Researcher: The target is an RNA polymerase sigma factor 70 region 1.1 domain-containing protein from Chloroflexota: MSEQPSAPHELASPLARLFHIARQQGYLTYDDILAVMPEPDQDLDQLDRLYAALLAAGIPYGDASAFDEGAK

The starting minibinder is: LLRLLEELLEELEGSDDGELRREIIRPLAKFLFYEKLGEKSSEKRMRKLRRSFRETGDIEEYKRMRKRIKKRFKKVMKILEKRLRENLEEVMSQ

Structure prediction before any mutation:
């Protein structure tokens, strides 16, 4: 019973959601980012914040094929 | 924009300045990150448009919307290229 779905958690900031994914798999794919931010060209300031956070945290990102070798 | 990038890369080869490399590579990597996201977003919009065309058969709407999607991506890329150019010119003007 440690995990209960709630609306506030699902509405958590896009950055928090992306960093949770990154902690689990060690990287982010462009598809992961688009699932959280489906229209990135509508808010370039949000993209600026995302990029700065990825750089500061040292999180690798790229196409899924770049990370698919030997990992599932 | 390409000429400016070529000029800066030639200066990097002639100068081993780690801070200068970061000042050039960081905005380039950011630009490429945005470009890739924009490309994938445009592909997603095109998939949705093709599905709509299969349902409606409206070829004129398909042509109009396809042109609009491409034009929007191009417009955003011009803004990002301008930002990149301004950042690189600032680096050049020490």
């Amino acid at each position: 019973m440690s995990e209960q779905p709630s609306a506030p958690h699902e509405l958590a900031s896009p950055l928090a959601r992306l960093f949770h994914i990154a902690r689990q798999q060690g990287y982010l794919t462009y598809d992961d980012i688009l699932a959280v931010m489906p229209e990135p060209d509508q808010d370039l300031d949000q993209l600026d914040r995302l990029y700065a956070a990825l750089l500061a945290a040292g999180i690798p990102y790229g196409d899924a094929s770049a990370f698919d070798e030997g990992a599932k | 924009l390409l000429r400016l990038l070529e000029e800066l890369l030639e200066e990097l080869e002639g100068s081993d300045d780690g801070e200068l490399r970061r000042e050039i590579i960081r905005p380039l990597a950011k630009f490429l990150f945005y470009e890739k996201l924009g490309e994938k977003s445009s592909e997603k919009r095109m998939r949705k448009l093709r599905r709509s065309f299969r349902e409606t058969g409206d070829i004129e709407e398909y042509k109009r919307m396809r042109k609009r999607i491409k034009k929007r991506f191009k417009k955003v890329m011009k803004i990002l290229e301008k930002r990149l150019r301004e950042n690189l010119e600032e680096v050049m003007s020490q």

Modeller: All structures and binding effects here come from computation, not measurement.

Researcher: Tell me if I25N+R26Y+A29G in the binder compromises binding.

Modeller: It doesn't; predicted binding strengthens, making this the parent sequence. Y26 keeps arginine's contact with target L55 and adds target Y51, plausibly a good partner for an aromatic ring. Position 29 still only grazes the target, and 25 stays clear. The substitutions share the credit.

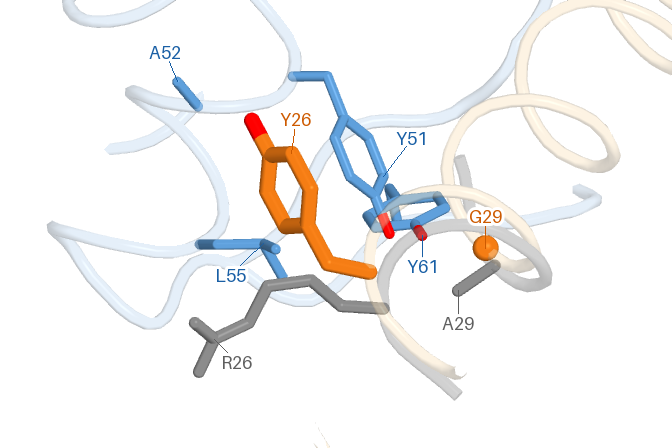
R26Y and A29G near target Y51, L55 and Y61, with old side chains gray, new ones orange and target residues blue. In every panel, a dashed line is a polar contact in that particular model; the description keeps to bonds found in a majority of the models.

Researcher: Is K30R+S41T+R72H+V76A neutral as far as binding goes?

Modeller: No, it's predicted to be detrimental. R30 loses lysine's salt bridge to target D48, H72 loses arginine's bridges to target E39 and D41, and A76 no longer reaches D41. Giving up charge pairs on this acidic surface probably hurts.

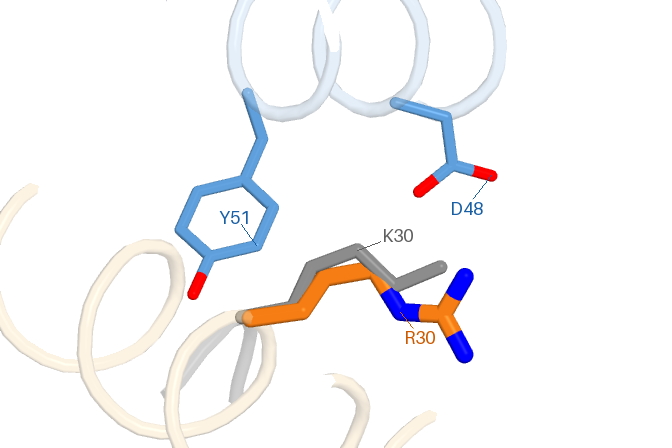
K30R beside target D48 and Y51.

Researcher: Briefly: L1M+D16G+F33M+G38L and binding?

Modeller: A predicted improvement, which becomes the parent sequence. L38 rests against target P40 and D41, where glycine offered nothing. M33 keeps target Y51 and Y61 but drops phenylalanine's other contacts, while positions 1 and 16 lie outside the interface. No single cause stands out.

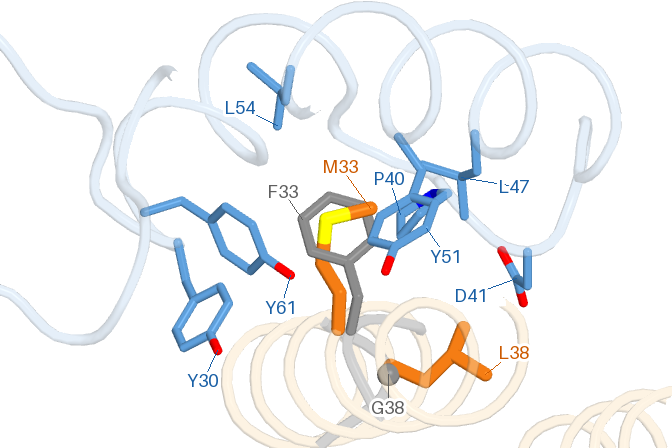
F33M and G38L with target P40, D41, Y51 and Y61.

Researcher: My colleague thinks M33F+Y34L+S42A binds more poorly than the parent sequence. Is that true?

Modeller: No, predicted binding is comparable, and the parent stays. F33 regains a broad hydrophobic patch including target Y30, I33, L50 and L54. L34 still touches target L47 but loses tyrosine's hydrogen bonds to L47 and D48. These effects may cancel; position 42 makes no contact.

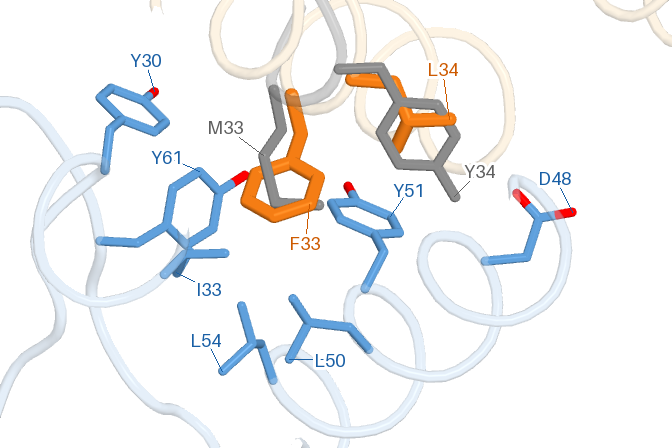
M33F and Y34L among target Y30, D48, L50 and L54.

Researcher: Could you assess whether K36G+L38E+K44V makes a better or worse binder?

Modeller: Neither, by prediction, so it isn't kept. G36 nearly loses target Y30, V44 gives up marginal contacts, and E38 brings negative charge beside target D41. New salt bridges from binder K40 and R72 to target D31 and E39, respectively, may compensate.

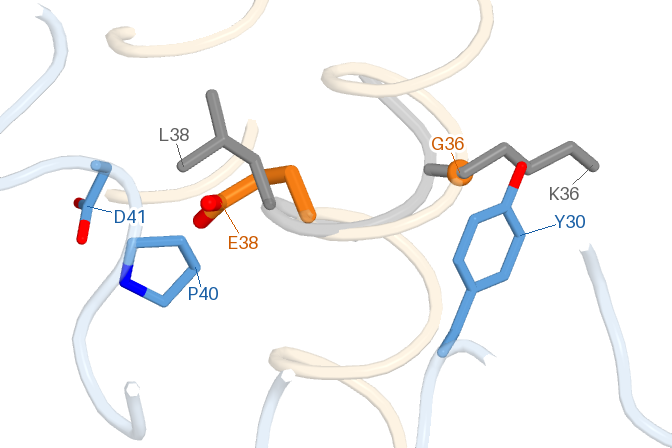
L38E and K36G near target Y30, P40 and D41.

Researcher: Does Y26L+Y34E+K40L+R45M render the binder less effective?

Modeller: No, it's modelled as equally effective, and the parent stands. L26 loses target Y51, E34 sits near like-charged target D48, and L40 and M45 forfeit salt bridges to target D63 and D41. L40 adds target L34, and binder R83 gains target D45, but the contacts don't fully explain this tolerance.

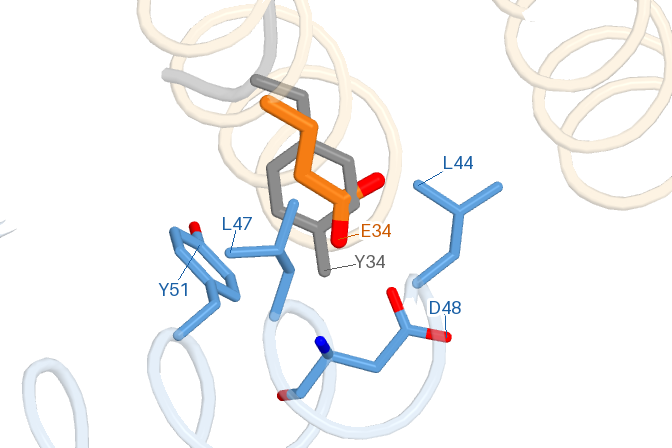
Y34E beside target L47 and D48.

Researcher: Tell me whether Y26E+R45A+R83Q compromises binding.

Modeller: Yes, predicted binding is compromised. E26 stops packing against target Y51, A45 loses target D41, and Q83 loses target L44 and the D48 salt bridge. The previous design tolerates similar losses at 26 and 45, so I suspect R83Q, though the new charge at 26 could contribute.

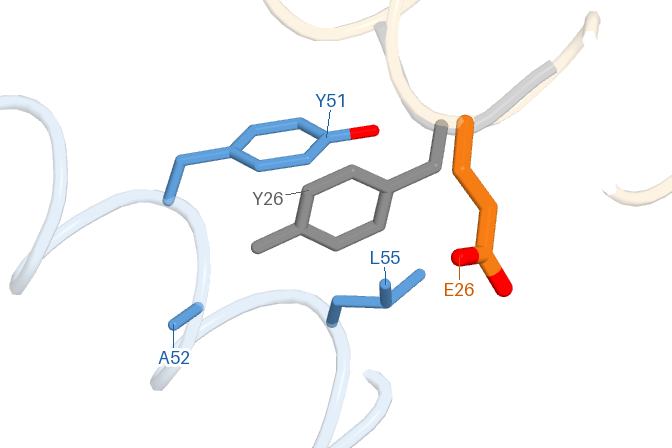
Y26E near target Y51 and L55.

Researcher: Is M33I+L37V+R72Q+L80A a neutral change?

Modeller: No, it's highly detrimental in the prediction. The shorter V37 loses target Y30 and L34 while picking up P40. Q72 reduces the salt bridge with target D41 to a hydrogen bond, and A80 leaves target L44. I33 keeps methionine's partners. Packing and charge pairing probably both suffer.

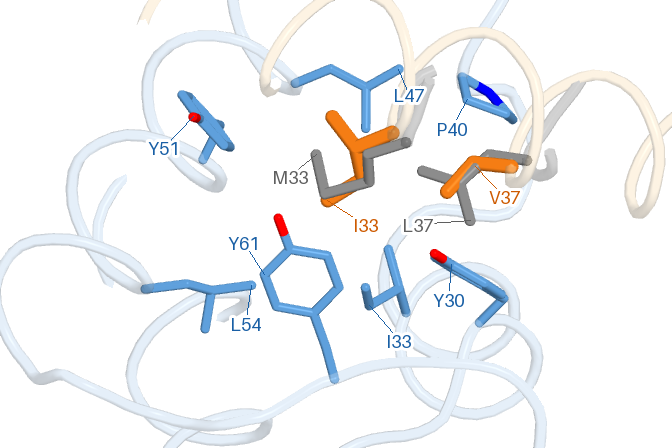
L37V and M33I with target Y30, I33, P40 and Y51.

Researcher: Briefly: E23A+M33L+M92L?

Modeller: No appreciable predicted effect, so the parent remains. L33 keeps target Y51 and Y61 and adds Y30, suggesting this site accepts different hydrophobic shapes. Positions 23 and 92 are away from the interface.

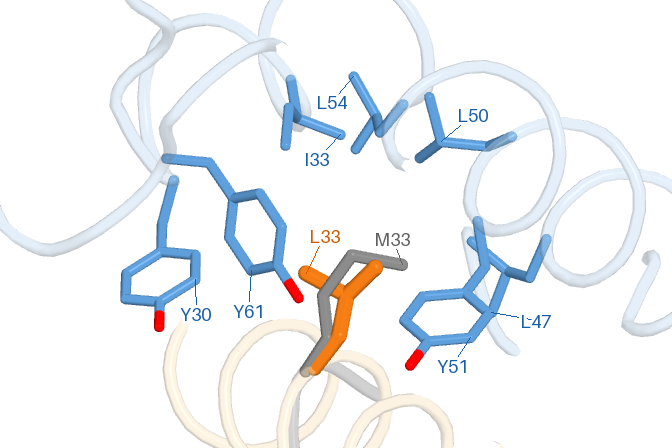
M33L among target Y30, Y51 and Y61.

Researcher: My colleague expects Y34I+K44N+E81K to bind more poorly than the parent sequence. Your opinion?

Modeller: It's predicted to bind more strongly, and becomes the parent sequence. I34 retains target L47 while shedding tyrosine's hydrogen bonds; N44 and K81 make little or no contact. Binder M33 gains target L50, and binder R83 bridges to target D45, although other contacts disappear. Removing an acid at 81 might suit this negatively charged target, but the contacts leave the gain largely unexplained.

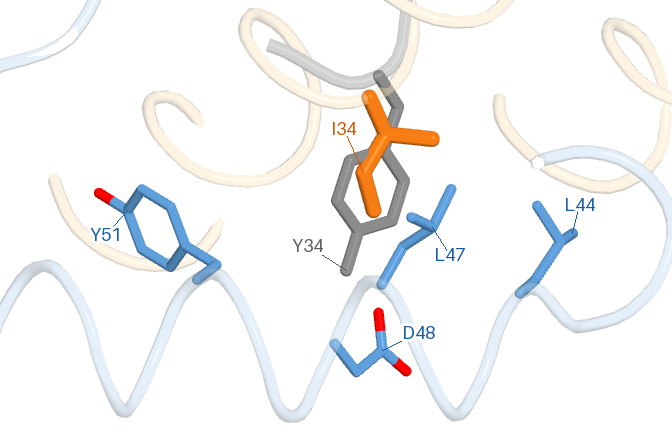
Y34I beside target L44, L47 and D48.

Researcher: Would K36E+K40Y+S41N make a better or worse binder?

Modeller: A far worse one, by prediction. E36 and Y40 hydrogen-bond to target Y30 and D31, respectively, and N41 adds target L34. However, lysine 40's salt bridge to target D63 goes, as does binder R83's to target D48. The new contacts apparently cannot offset a more negative binder.

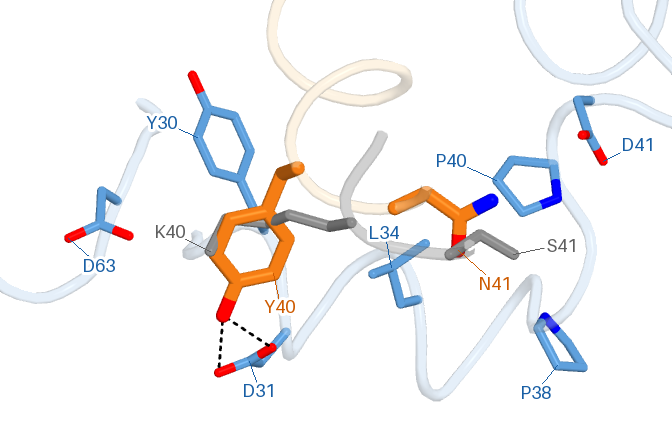
K40Y and S41N near target D31, L34, P40 and D63.

Researcher: Does R45Q+V76A+S93A make the binder less effective?

Modeller: No, predicted binding is about equal, and the parent stays. Q45 loses the bridge to target D41, A76 retreats from target D41 and L44, and position 93 touches nothing. Binder R72 still pairs with D41 and adds target E39, perhaps covering the loss.

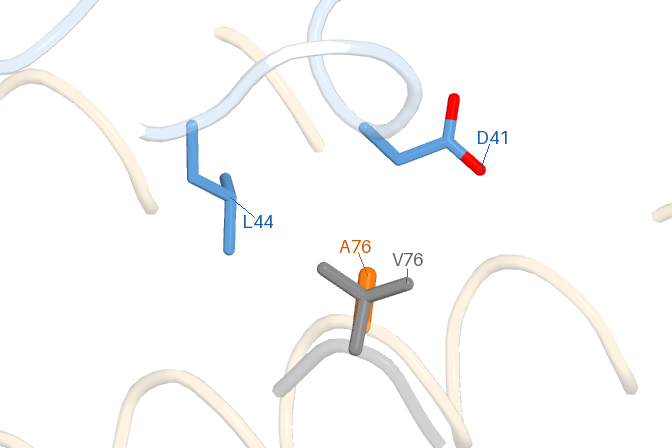
V76A beside target D41 and L44.

Researcher: Tell me if G29H+K36R+L37F+S41G compromises binding.

Modeller: Yes, severely in the model. H29 meets target Y51, R36 bridges to target D63, and F37 trades target Y30 for P40 and L47, while G41 loosens from P40. The contacts alone don't explain such a drop; the larger rings may fit poorly.

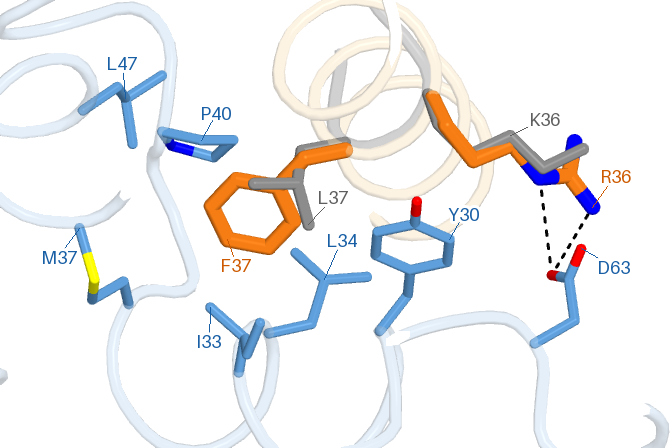
L37F and K36R with target Y30, P40, L47 and D63.

Researcher: Is G29V+K30W+R83F neutral for binding?

Modeller: No, it's computed to be very detrimental. W30 replaces the salt bridge to target D48 with a hydrogen bond, and F83 loses target L44, D45 and D48. V29 gains target Y51, but leaving D48 without either positive partner is probably costly.

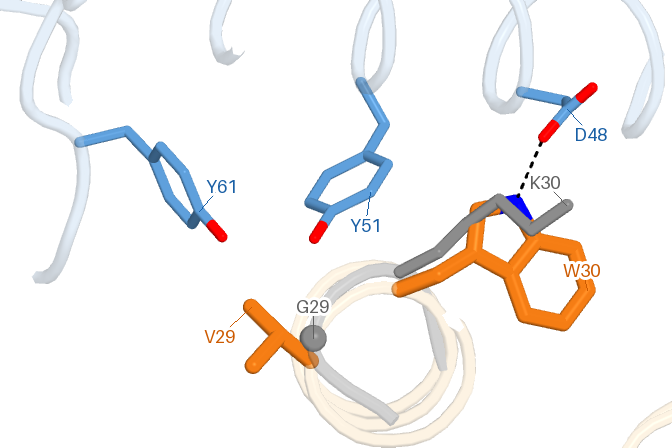
K30W and G29V near target D48, Y51 and Y61.

Researcher: Briefly: G29Y+S41L+R72P and binding?

Modeller: Predicted to impair it. Y29 reaches target Y51, and L41 adds target L34 and D41. P72, however, loses all of arginine's interactions with D41, and proline may disturb the binder's third helix.

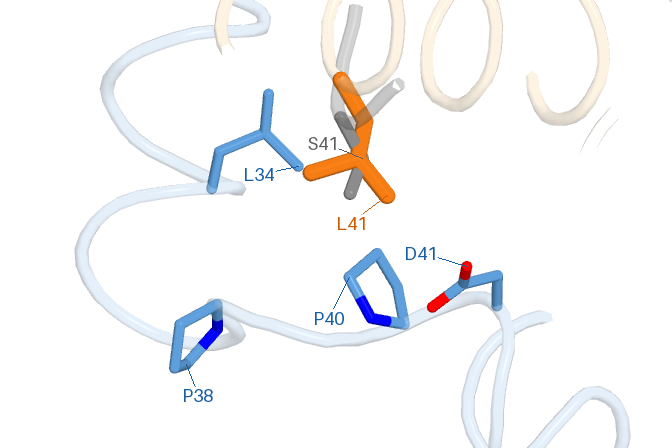
S41L beside target L34, P40 and D41.

Researcher: Is my colleague right that K30M+K40Y+R72Y binds more poorly than the parent sequence?

Modeller: Yes, far more poorly in the prediction. The substitutions remove salt bridges to target D48, D63 and D41, respectively. M30 preserves packing and the tyrosines offer hydrogen bonds, but these seem poor replacements for positive charge.

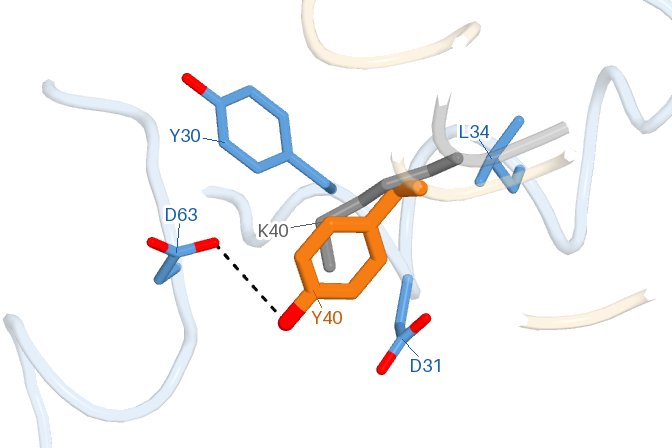
K40Y near target Y30 and D63.

Researcher: Which design is best overall?

Modeller: The one combining I25N+R26Y+A29G, L1M+D16G+F33M+G38L and Y34I+K44N+E81K. It's predicted to bind far better than the start, with a confidently modelled interface: MLRLLEELLEELEGSGDGELRREINYPLGKFLMIEKLLEKSSENRMRKLRRSFRETGDIEEYKRMRKRIKKRFKKVMKILKKRLRENLEEVMSQ

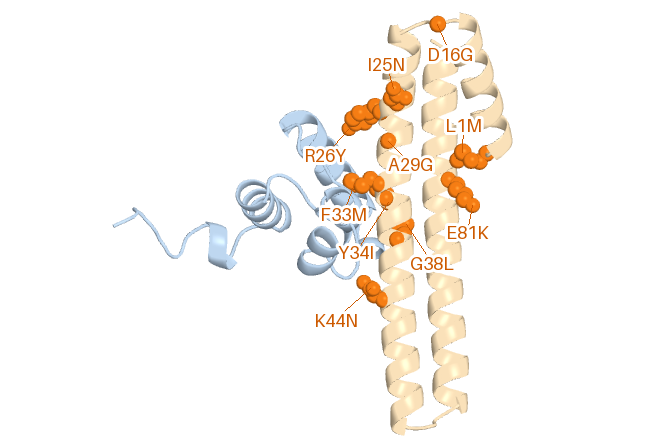
The final complex, with the target pale blue, the binder pale orange and side chains differing from the start as orange spheres.

Researcher: What does this target want from a binder?

Modeller: The predictions favor a hydrophobic second helix supported by positive charges. Binder Y26 covers target Y51 and L55, M33 meets target L50, Y51 and Y61, I34 meets target L47, and L37 meets target Y30, I33 and L34. Positions 26, 33, 34 and 38 tolerate some variety, whereas both designs replacing L37 fare far worse.

They also favor keeping binder K30 against target D48, R72 against target D41, and R83 against target D45 and D48. Every design replacing one of these loses predicted binding, while R45 and V76 appear more expendable. Avoid enlarging G29, replacing S41 or putting tyrosine at 40, remembering that these substitutions always come with others, so their individual costs remain uncertain.